# Shaping a nanobody against single-stranded DNA-binding protein

The starting design is a nanobody whose three binding loops, CDR1 to CDR3, sit on strands and neighbouring loops of its target, single-stranded DNA-binding protein.

Target sequence: MQQIPVDTNGATLMVATPPQPKYSNPKTQERAADRGTGELLSTLDVLFVKDGNAEVVRVAVAESAISGELPMGAPVALTGLIARPWENEFNGQKRHGISFRAVAVMAVDAGGSKNIKAA

Starting nanobody: QVQLVESGGGVVQPGRSLRLSCAASGFTSIIIIMGWYRQAPGKQRELVARIIILASETNYADSVKGRFTISRDNSKNTMYLQMNSLKPEDTAVYYCAAKALIRGTLSPPHWGQGTQVTVSS

Predicted complex (target, then binder):
């Protein structure tokens, strides 16, 4: 099982979608949980901006490890961000992607008051 | 129901200026990225200028740096492209594009109909 640490240094991170409960079965509303700790998971969408590139990624995190209010547009910090490549096969067709998990997510003061007031 | 409507194109002499506008309407999700692309006959559509709204970041193609300025009216989902010192090689159809957040990811670009810019004597 392969886990790739993601370096967030130098990136601007902003909430695109606020945290929502993650479900293992949406029809029954069974909550997804970390298999090792049993902690319930939530997901949020995070806008990553670095070196003129912008992407939105969906990040899973233990619900208990979310700190502060995270409305859309809020600056956010992610601790222990891991990418995990995945692959599966359906009817002989390979599909692949990358899932993201963080140890913690917290609201960030908007990076020192004087830097925010760049007028 | 989503619409992007460009305006402000026309025919101008080299060295003159034009200002393009793009009005966005009908979006039910927040727009994350807006930009201008252009396409000359027989060529591929290329990025001209982009604004990443939540991050307040702008990017420009090298060919237009210092001459073109992208901006946005925060109150009206309207984006502008100020084009100064126009050259014949700027002749193209200019398209407004927007990407919104849909189901946890950036949507494919929504495109306007395009507006013609012609720079010639």
């Amino acid at each position: 099982m392969q886990q790739i640490p993601v370096d967030t240094n130098g990136a601007t991170l902003m909430v695109a979608t606020p945290p929502q409960p993650k479900y293992s079965n949406p029809k029954t509303q069974e909550r997804a949980a970390d298999r090792g700790t049993g902690e319930l998971l939530s997901t949020l969408d995070v806008l990553f901006v670095k070196d003129g590139n912008a992407e939105v990624v969906r990040v899973a995190v233990a619900e208990s490890a979310i700190s502060g209010e995270l409305p859309m547009g809020a600056p956010v910090a992610l601790t222990g961000l891991i990418a995990r490549p995945w692959e599966n096969e359906f009817n002989g067709q390979k599909r692949h992607g990358i899932s993201f998990r963080a140890v913690a997510v917290m609201a960030v003061d908007a990076g020192g008051s004087k830097n925010i007031k760049a007028a | 129901q989503v619409q992007l409507v460009e305006s402000g194109g026309g025919v101008v002499q080299p060295g003159r200026s034009l200002r393009l506008s793009c009005a966005a309407s009908g979006f039910t999700s927040i727009i994350i990225i807006m930009g201008w692309y252009r396409q000359a006959p027989g060529k591929q559509r290329e990025l001209v200028a982009r604004i990443i709204i939540l991050a307040s970041e702008t990017n420009y193609a090298d060919s237009v740096k210092g001459r073109f300025t992208i901006s946005r009216d925060n109150s009206k989902n309207t984006m502008y492209l100020q084009m100064n010192s126009l050259k014949p090689e700027d002749t193209a159809v200019y398209y407004c594009a927007a990407k919104a957040l849909i189901r946890g990811t950036l949507s494919p670009p929504h495109w306007g109909q395009g507006t013609q810019v012609t720079v010639s004597s």

In CDR1, binder Ile30 rests against target Met72, and Ile32 against target Leu47. In CDR2, Arg50 hydrogen-bonds to the backbone of target Gly52, while Ile52 and Leu54 meet target Val49 and Leu47, respectively. In CDR3, Leu101 covers target Ala16 and Val56, and Leu106 lies against target Glu55 and Val56.

Numbering runs sequentially along each chain, without an antibody scheme, and residues are the binder's unless marked as the target's. All structures and outcomes here are computed, not measured.

## Round 1

Problem: What does Leu54Glu + Thr105Ile, in CDR2 and CDR3, do to the starting design?

Solution: The predicted effect is negative, so the start remains the running best. Leu54 had leaned on target Leu47 and Thr105 had grazed target Val56, but the variant cannot be placed reliably. A charge beside a hydrophobic residue may be costly, though either substitution could be responsible.

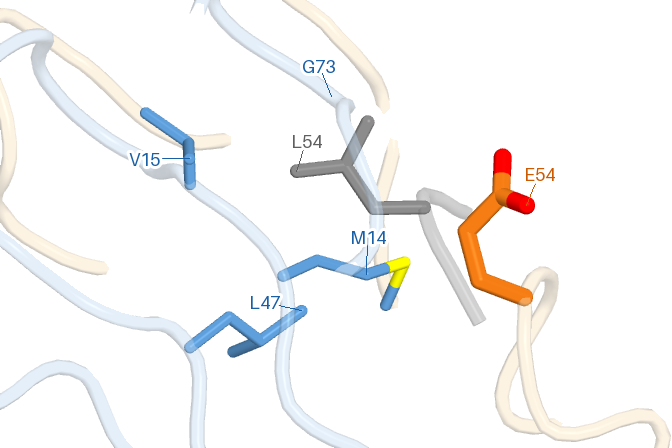
Leu54Glu, with the old side chain in gray, the new in orange, and target Met14, Val15, Leu47 and Gly73 in blue. Each close-up shows one of several predicted models, with close polar atoms joined by dashes; the text goes by what most predictions agree on, which may be fewer bonds.

## Round 2

Problem: How does Ile52Val + Glu57Arg + Asn59Gly + Thr105Val, mostly in CDR2, fare?

Solution: It comes out behind in the prediction and is dropped. Its placement is uncertain. Valine shortens the side chain that met target Val49, and arginine reverses a charge beside that same residue. Either could matter, as could the other two changes.

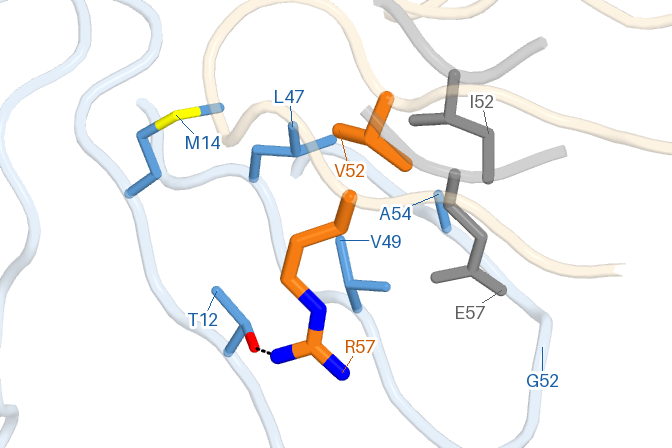
Glu57Arg and Ile52Val, with target residues including Leu47, Val49 and Gly52.

## Round 3

Problem: What follows from Ile32Leu + Gly104Ser, in CDR1 and CDR3?

Solution: The prediction is essentially unchanged, and the starting design stays. Position 32 trades its contact with target Leu47 for a light touch on target Val56. Where Gly104 only skimmed the surface, serine hydrogen-bonds to target Asp45 and rests against target Arg58. New contacts need not bring a net gain.

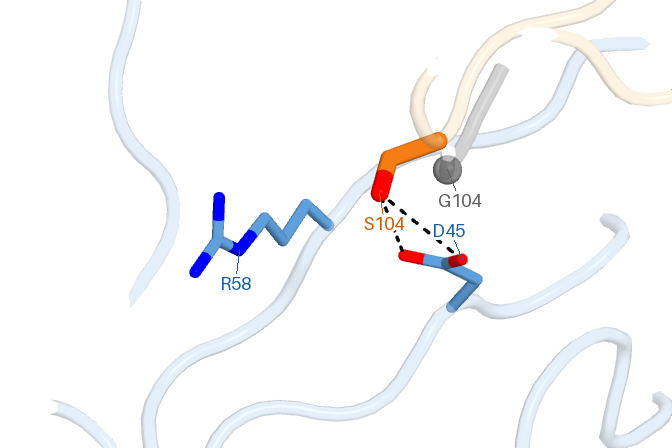
Gly104Ser beside target Asp45 and Arg58.

## Round 4

Problem: What does Ile32Leu do alone?

Solution: It is predicted to strengthen binding and joins the running best. Again, position 32 leaves target Leu47 and just brushes target Val56, so the contacts do not explain the gain. Comparison with round 3 suggests that Ser104 cancels this benefit despite its hydrogen bond.

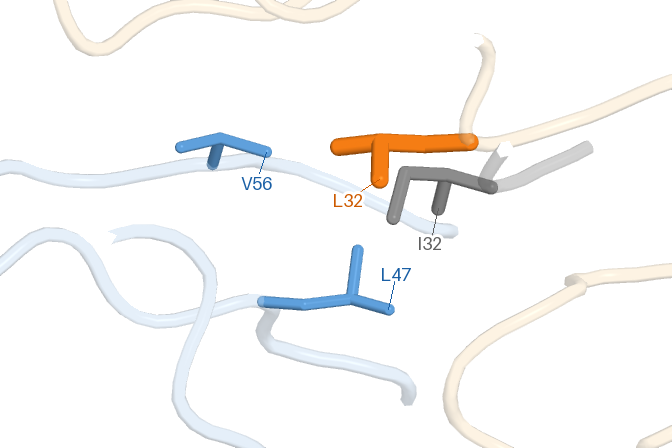
Ile32Leu with target Leu47 and Val56.

## Round 5

Problem: How does Arg50Phe + Ala55Leu + Leu101Gln + Gly104Ser, across CDR2 and CDR3, compare with the running best?

Solution: It falls far behind in the prediction and is discarded. No dependable arrangement emerges. Phenylalanine cannot replace arginine's hydrogen bond to target Gly52, and glutamine brings a polar group toward target Ala16 and Val56. Both are plausible costs, but neither is isolated.

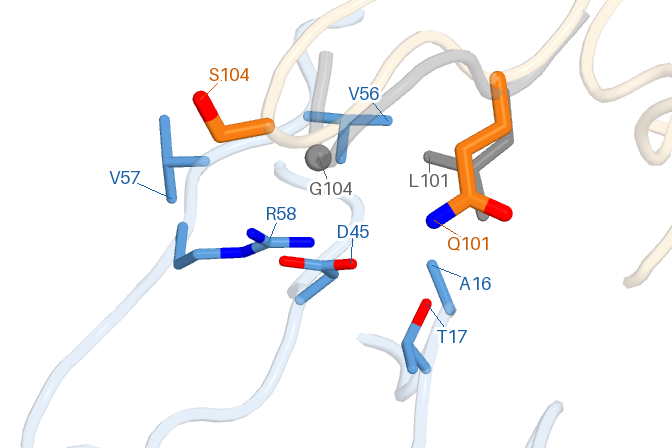
Leu101Gln and Gly104Ser, overlaid on the earlier design's pose, near target Ala16, Asp45, Val56 and Arg58.

## Round 6

Problem: What happens with Gly104Asn in CDR3?

Solution: The predicted effect is strongly negative, so glycine stays. Gly104 had lightly touched target Asp45, Val56, Val57 and Arg58, whereas the variant has no trustworthy placement. Since serine seems to cost less, this position may have little room, or need a backbone shape that glycine adopts most easily.

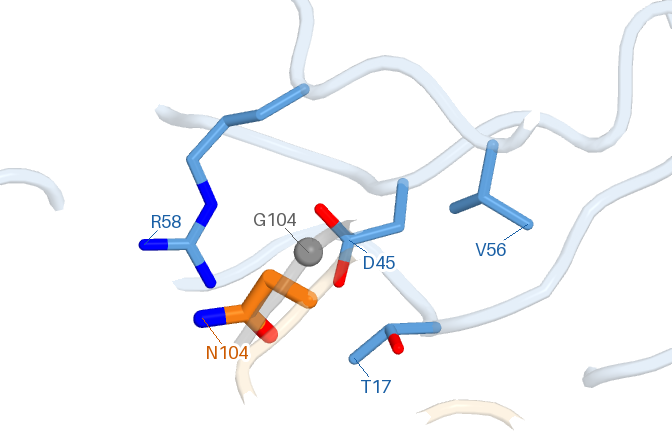
Gly104Asn among target Thr17, Asp45, Val56 and Arg58.

## Round 7

Problem: What is the effect of Ser29Gly in CDR1?

Solution: It is predicted to weaken binding greatly and is not kept. Ser29 has no consistent target contact, so contacts cannot explain why the complex becomes uncertain. Glycine may make the loop too flexible.

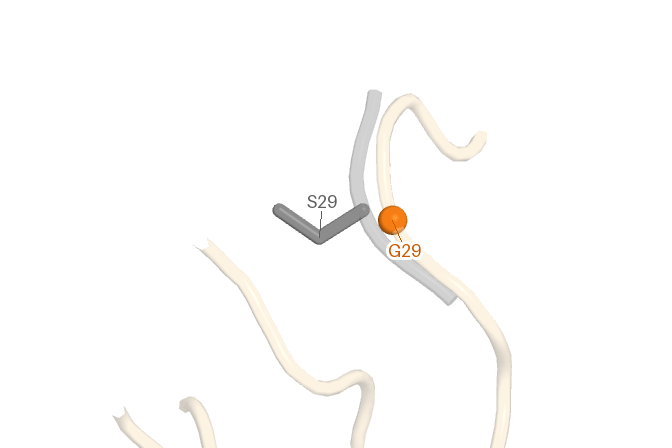
Ser29Gly, with no target residue near enough to draw.

## Round 8

Problem: How does the design respond to Leu54Asn in CDR2?

Solution: Predicted binding diminishes sharply, and leucine is retained. In the running best, Leu54 nestles among target Leu47, Met72 and Gly73; with asparagine, no reliable fit appears. The side chains are similar in size, which suggests that this patch needs hydrophobic character.

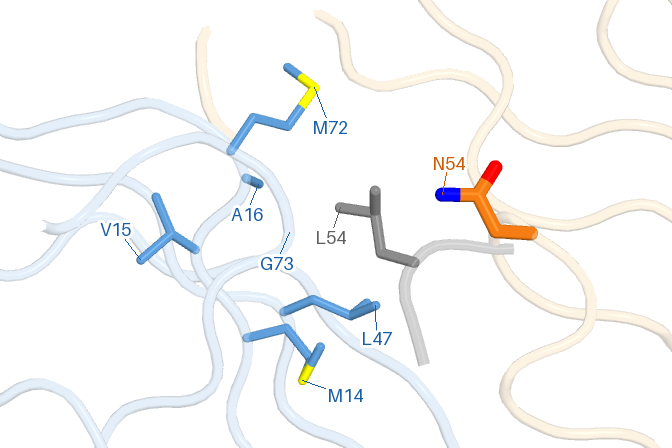
Leu54Asn, overlaid on the earlier design's pose, near target Met14, Leu47, Met72 and Gly73.

## Round 9

Problem: What comes of Ile30Leu + Ala55Arg + Glu57Arg + Leu106Ile, spanning all three loops?

Solution: This set comes out far behind in the prediction and is dropped. Its contacts are unresolved. It reshapes the side chains that met target Met72 and Val56, and adds arginines near target Met14 and Val49. Altered shape or added charge could upset these nonpolar surfaces.

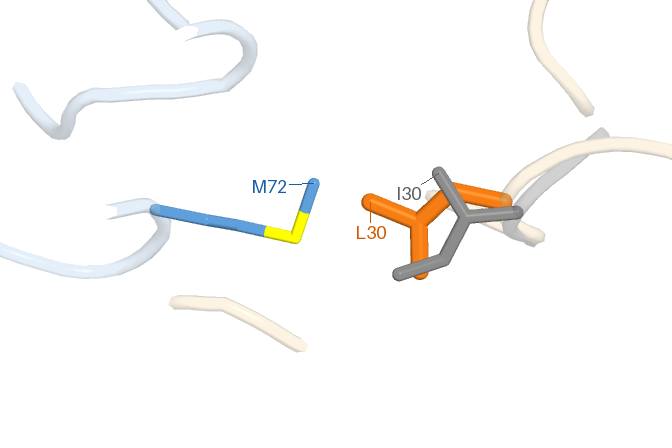
Ile30Leu, overlaid on the earlier design's pose, beside target Met72.

## Round 10

Problem: Where does Arg50Leu + Leu101Phe, in CDR2 and CDR3, leave the design?

Solution: The pair has a large negative predicted effect, and the running best stands. The variant finds no convincing position. Leucine's side chain cannot hydrogen-bond to target Gly52, and phenylalanine may be too bulky over target Ala16 and Val56, but these effects cannot be separated.

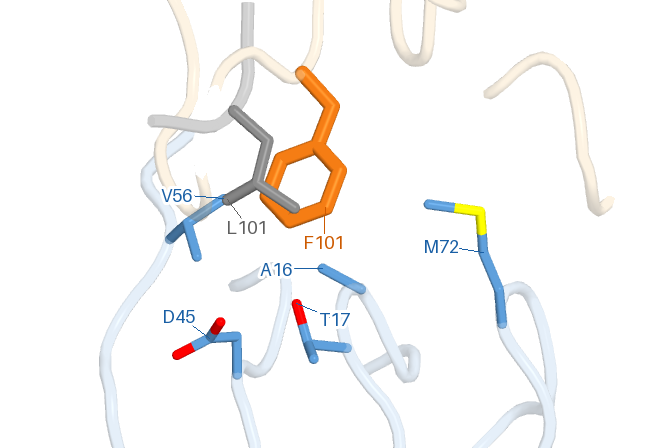
Leu101Phe with target residues including Ala16, Val56 and Met72.

## Round 11

Problem: What does Leu101Ala + Arg103Trp + Gly104Ala + Thr105Val do within CDR3?

Solution: It is predicted to diminish binding severely and is set aside. How it would sit is unclear. Ala101 removes most of the side chain covering target Ala16 and Val56, Trp103 adds bulk near target Arg58, and Gly104 is lost. Any of the changes could contribute.

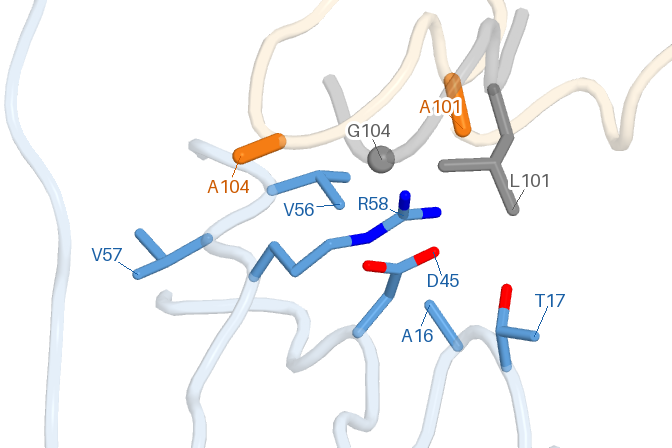
Gly104Ala and Leu101Ala near target Ala16, Asp45, Val56 and Arg58.

## Round 12

Problem: How does Leu54Thr in CDR2 fare?

Solution: It lands far behind in the prediction, so Leu54 remains. The contacts with target Leu47, Met72 and Gly73 give way to an uncertain complex. Like glutamate and asparagine, threonine is more polar than leucine and probably suits this patch poorly.

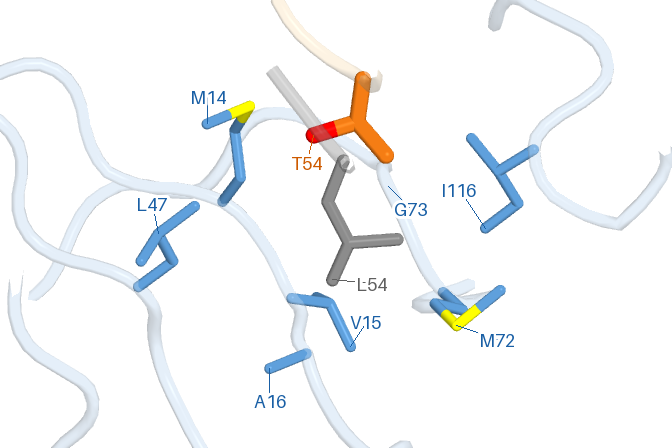
Leu54Thr with target residues including Met14, Leu47, Met72 and Gly73.

## Round 13

Problem: What results from Leu101Tyr + Gly104Tyr + Thr105Met + Leu106Ile in CDR3?

Solution: Binding is predicted to weaken greatly, and nothing is carried forward. All of the replaced residues had touched target Val56, the leucines most firmly. The variant cannot be positioned with confidence, perhaps because larger side chains crowd this strand.

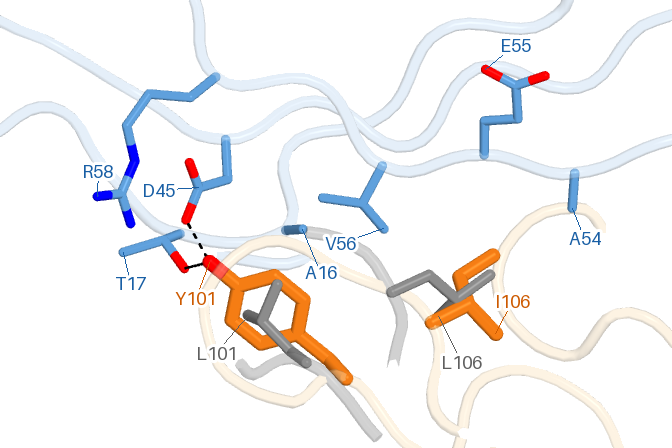
Leu101Tyr and Leu106Ile near target Ala16, Glu55 and Val56.

## Round 14

Problem: What happens with Ile30Pro + Thr105Arg, in CDR1 and CDR3?

Solution: The pair is predicted to boost binding greatly and enters the running best. Pro30 rests against target Met72 as isoleucine did, and Arg105, like threonine, only grazes target Val56, so contacts leave the gain unexplained. Proline may stiffen CDR1, and arginine may suit the interface edge, but neither can be credited alone.

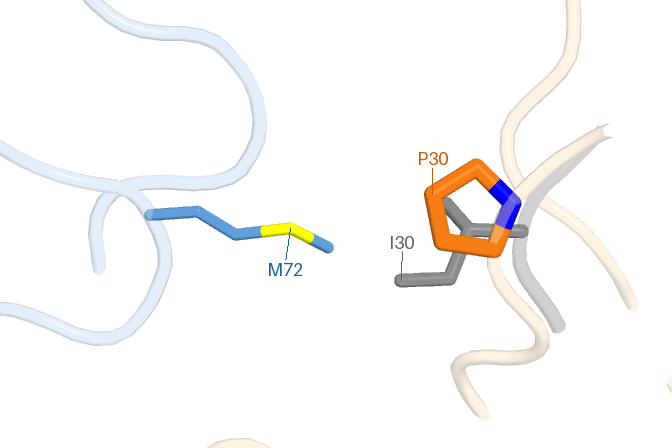
Ile30Pro beside target Met72.

## Round 15

Problem: How does Gly104Asn + Arg105Leu in CDR3 compare?

Solution: The predicted effect is strongly negative, and both are rejected. Asn104 presses against target Arg58, replacing glycine's light contacts, while Leu105 brushes target Val56 as arginine did. Round 6 makes asparagine a likely cause, although losing Arg105 may also matter.

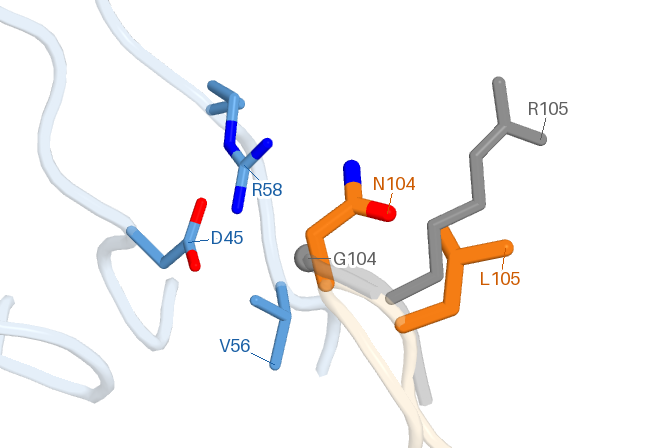
Gly104Asn and Arg105Leu with target Asp45, Val56 and Arg58.

## Round 16

Problem: What follows from Ser56Gly + Glu57Met + Ile102Gly + Pro108Tyr, in CDR2 and CDR3?

Solution: It comes out ahead in the prediction and is kept. Glu57 had only skimmed target Val49 and Gly52, whereas Met57 settles against that valine, plausibly a better hydrophobic match. Gly102 gains a faint contact with target Asp45, and positions 56 and 108 still make no lasting contact. The credit belongs to the set.

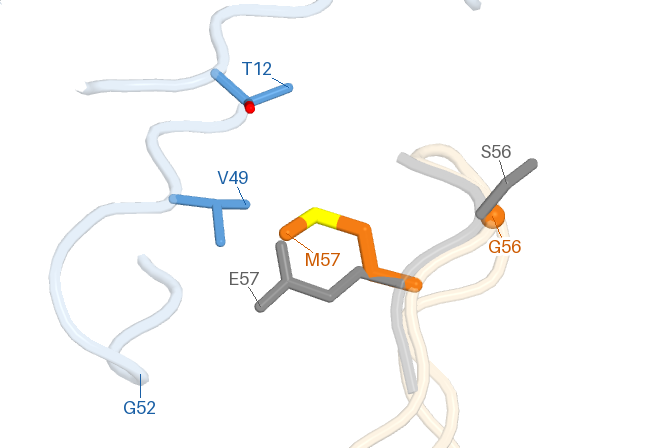
Glu57Met and Ser56Gly near target Thr12, Val49 and Gly52.

## The resulting design

The overall best carries Ile30Pro + Ile32Leu + Ser56Gly + Glu57Met + Ile102Gly + Thr105Arg + Pro108Tyr. It comes out far ahead of the start in the prediction, with a confidently modelled interface.

Final nanobody: QVQLVESGGGVVQPGRSLRLSCAASGFTSPILIMGWYRQAPGKQRELVARIIILAGMTNYADSVKGRFTISRDNSKNTMYLQMNSLKPEDTAVYYCAAKALGRGRLSYPHWGQGTQVTVSS

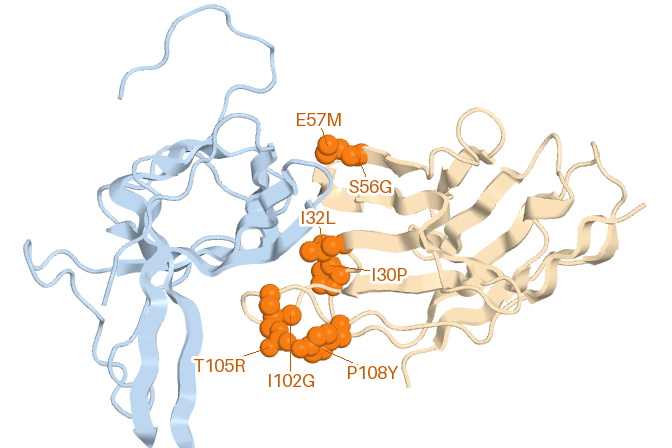
The whole final complex, with the target pale blue, the binder pale orange, and side chains that differ from the start as orange spheres.

## What this target wants

The predictions favor a largely hydrophobic interface. Leu54 has the clearest support and, in the final design, sits among target Met14, Ala16, Leu47, Met72 and Gly73. Ile52 and Met57 cover target Val49, Leu101 and Leu106 share target Val56, and Pro30 meets target Met72. Arg50 supplies a hydrogen bond to the backbone of target Gly52. Apart from Leu54, these positions are changed only in combinations, so their individual needs are less certain.

Around this core, the predictions favor leucine at 32, serine at 29, glycine at 104, and Pro30 together with Arg105. They disfavor polar side chains at 54, glycine at 29 and larger residues at 104, even ones that add contacts. More tentatively, they argue against removing Arg50 or replacing Leu101 with a smaller, polar or aromatic side chain.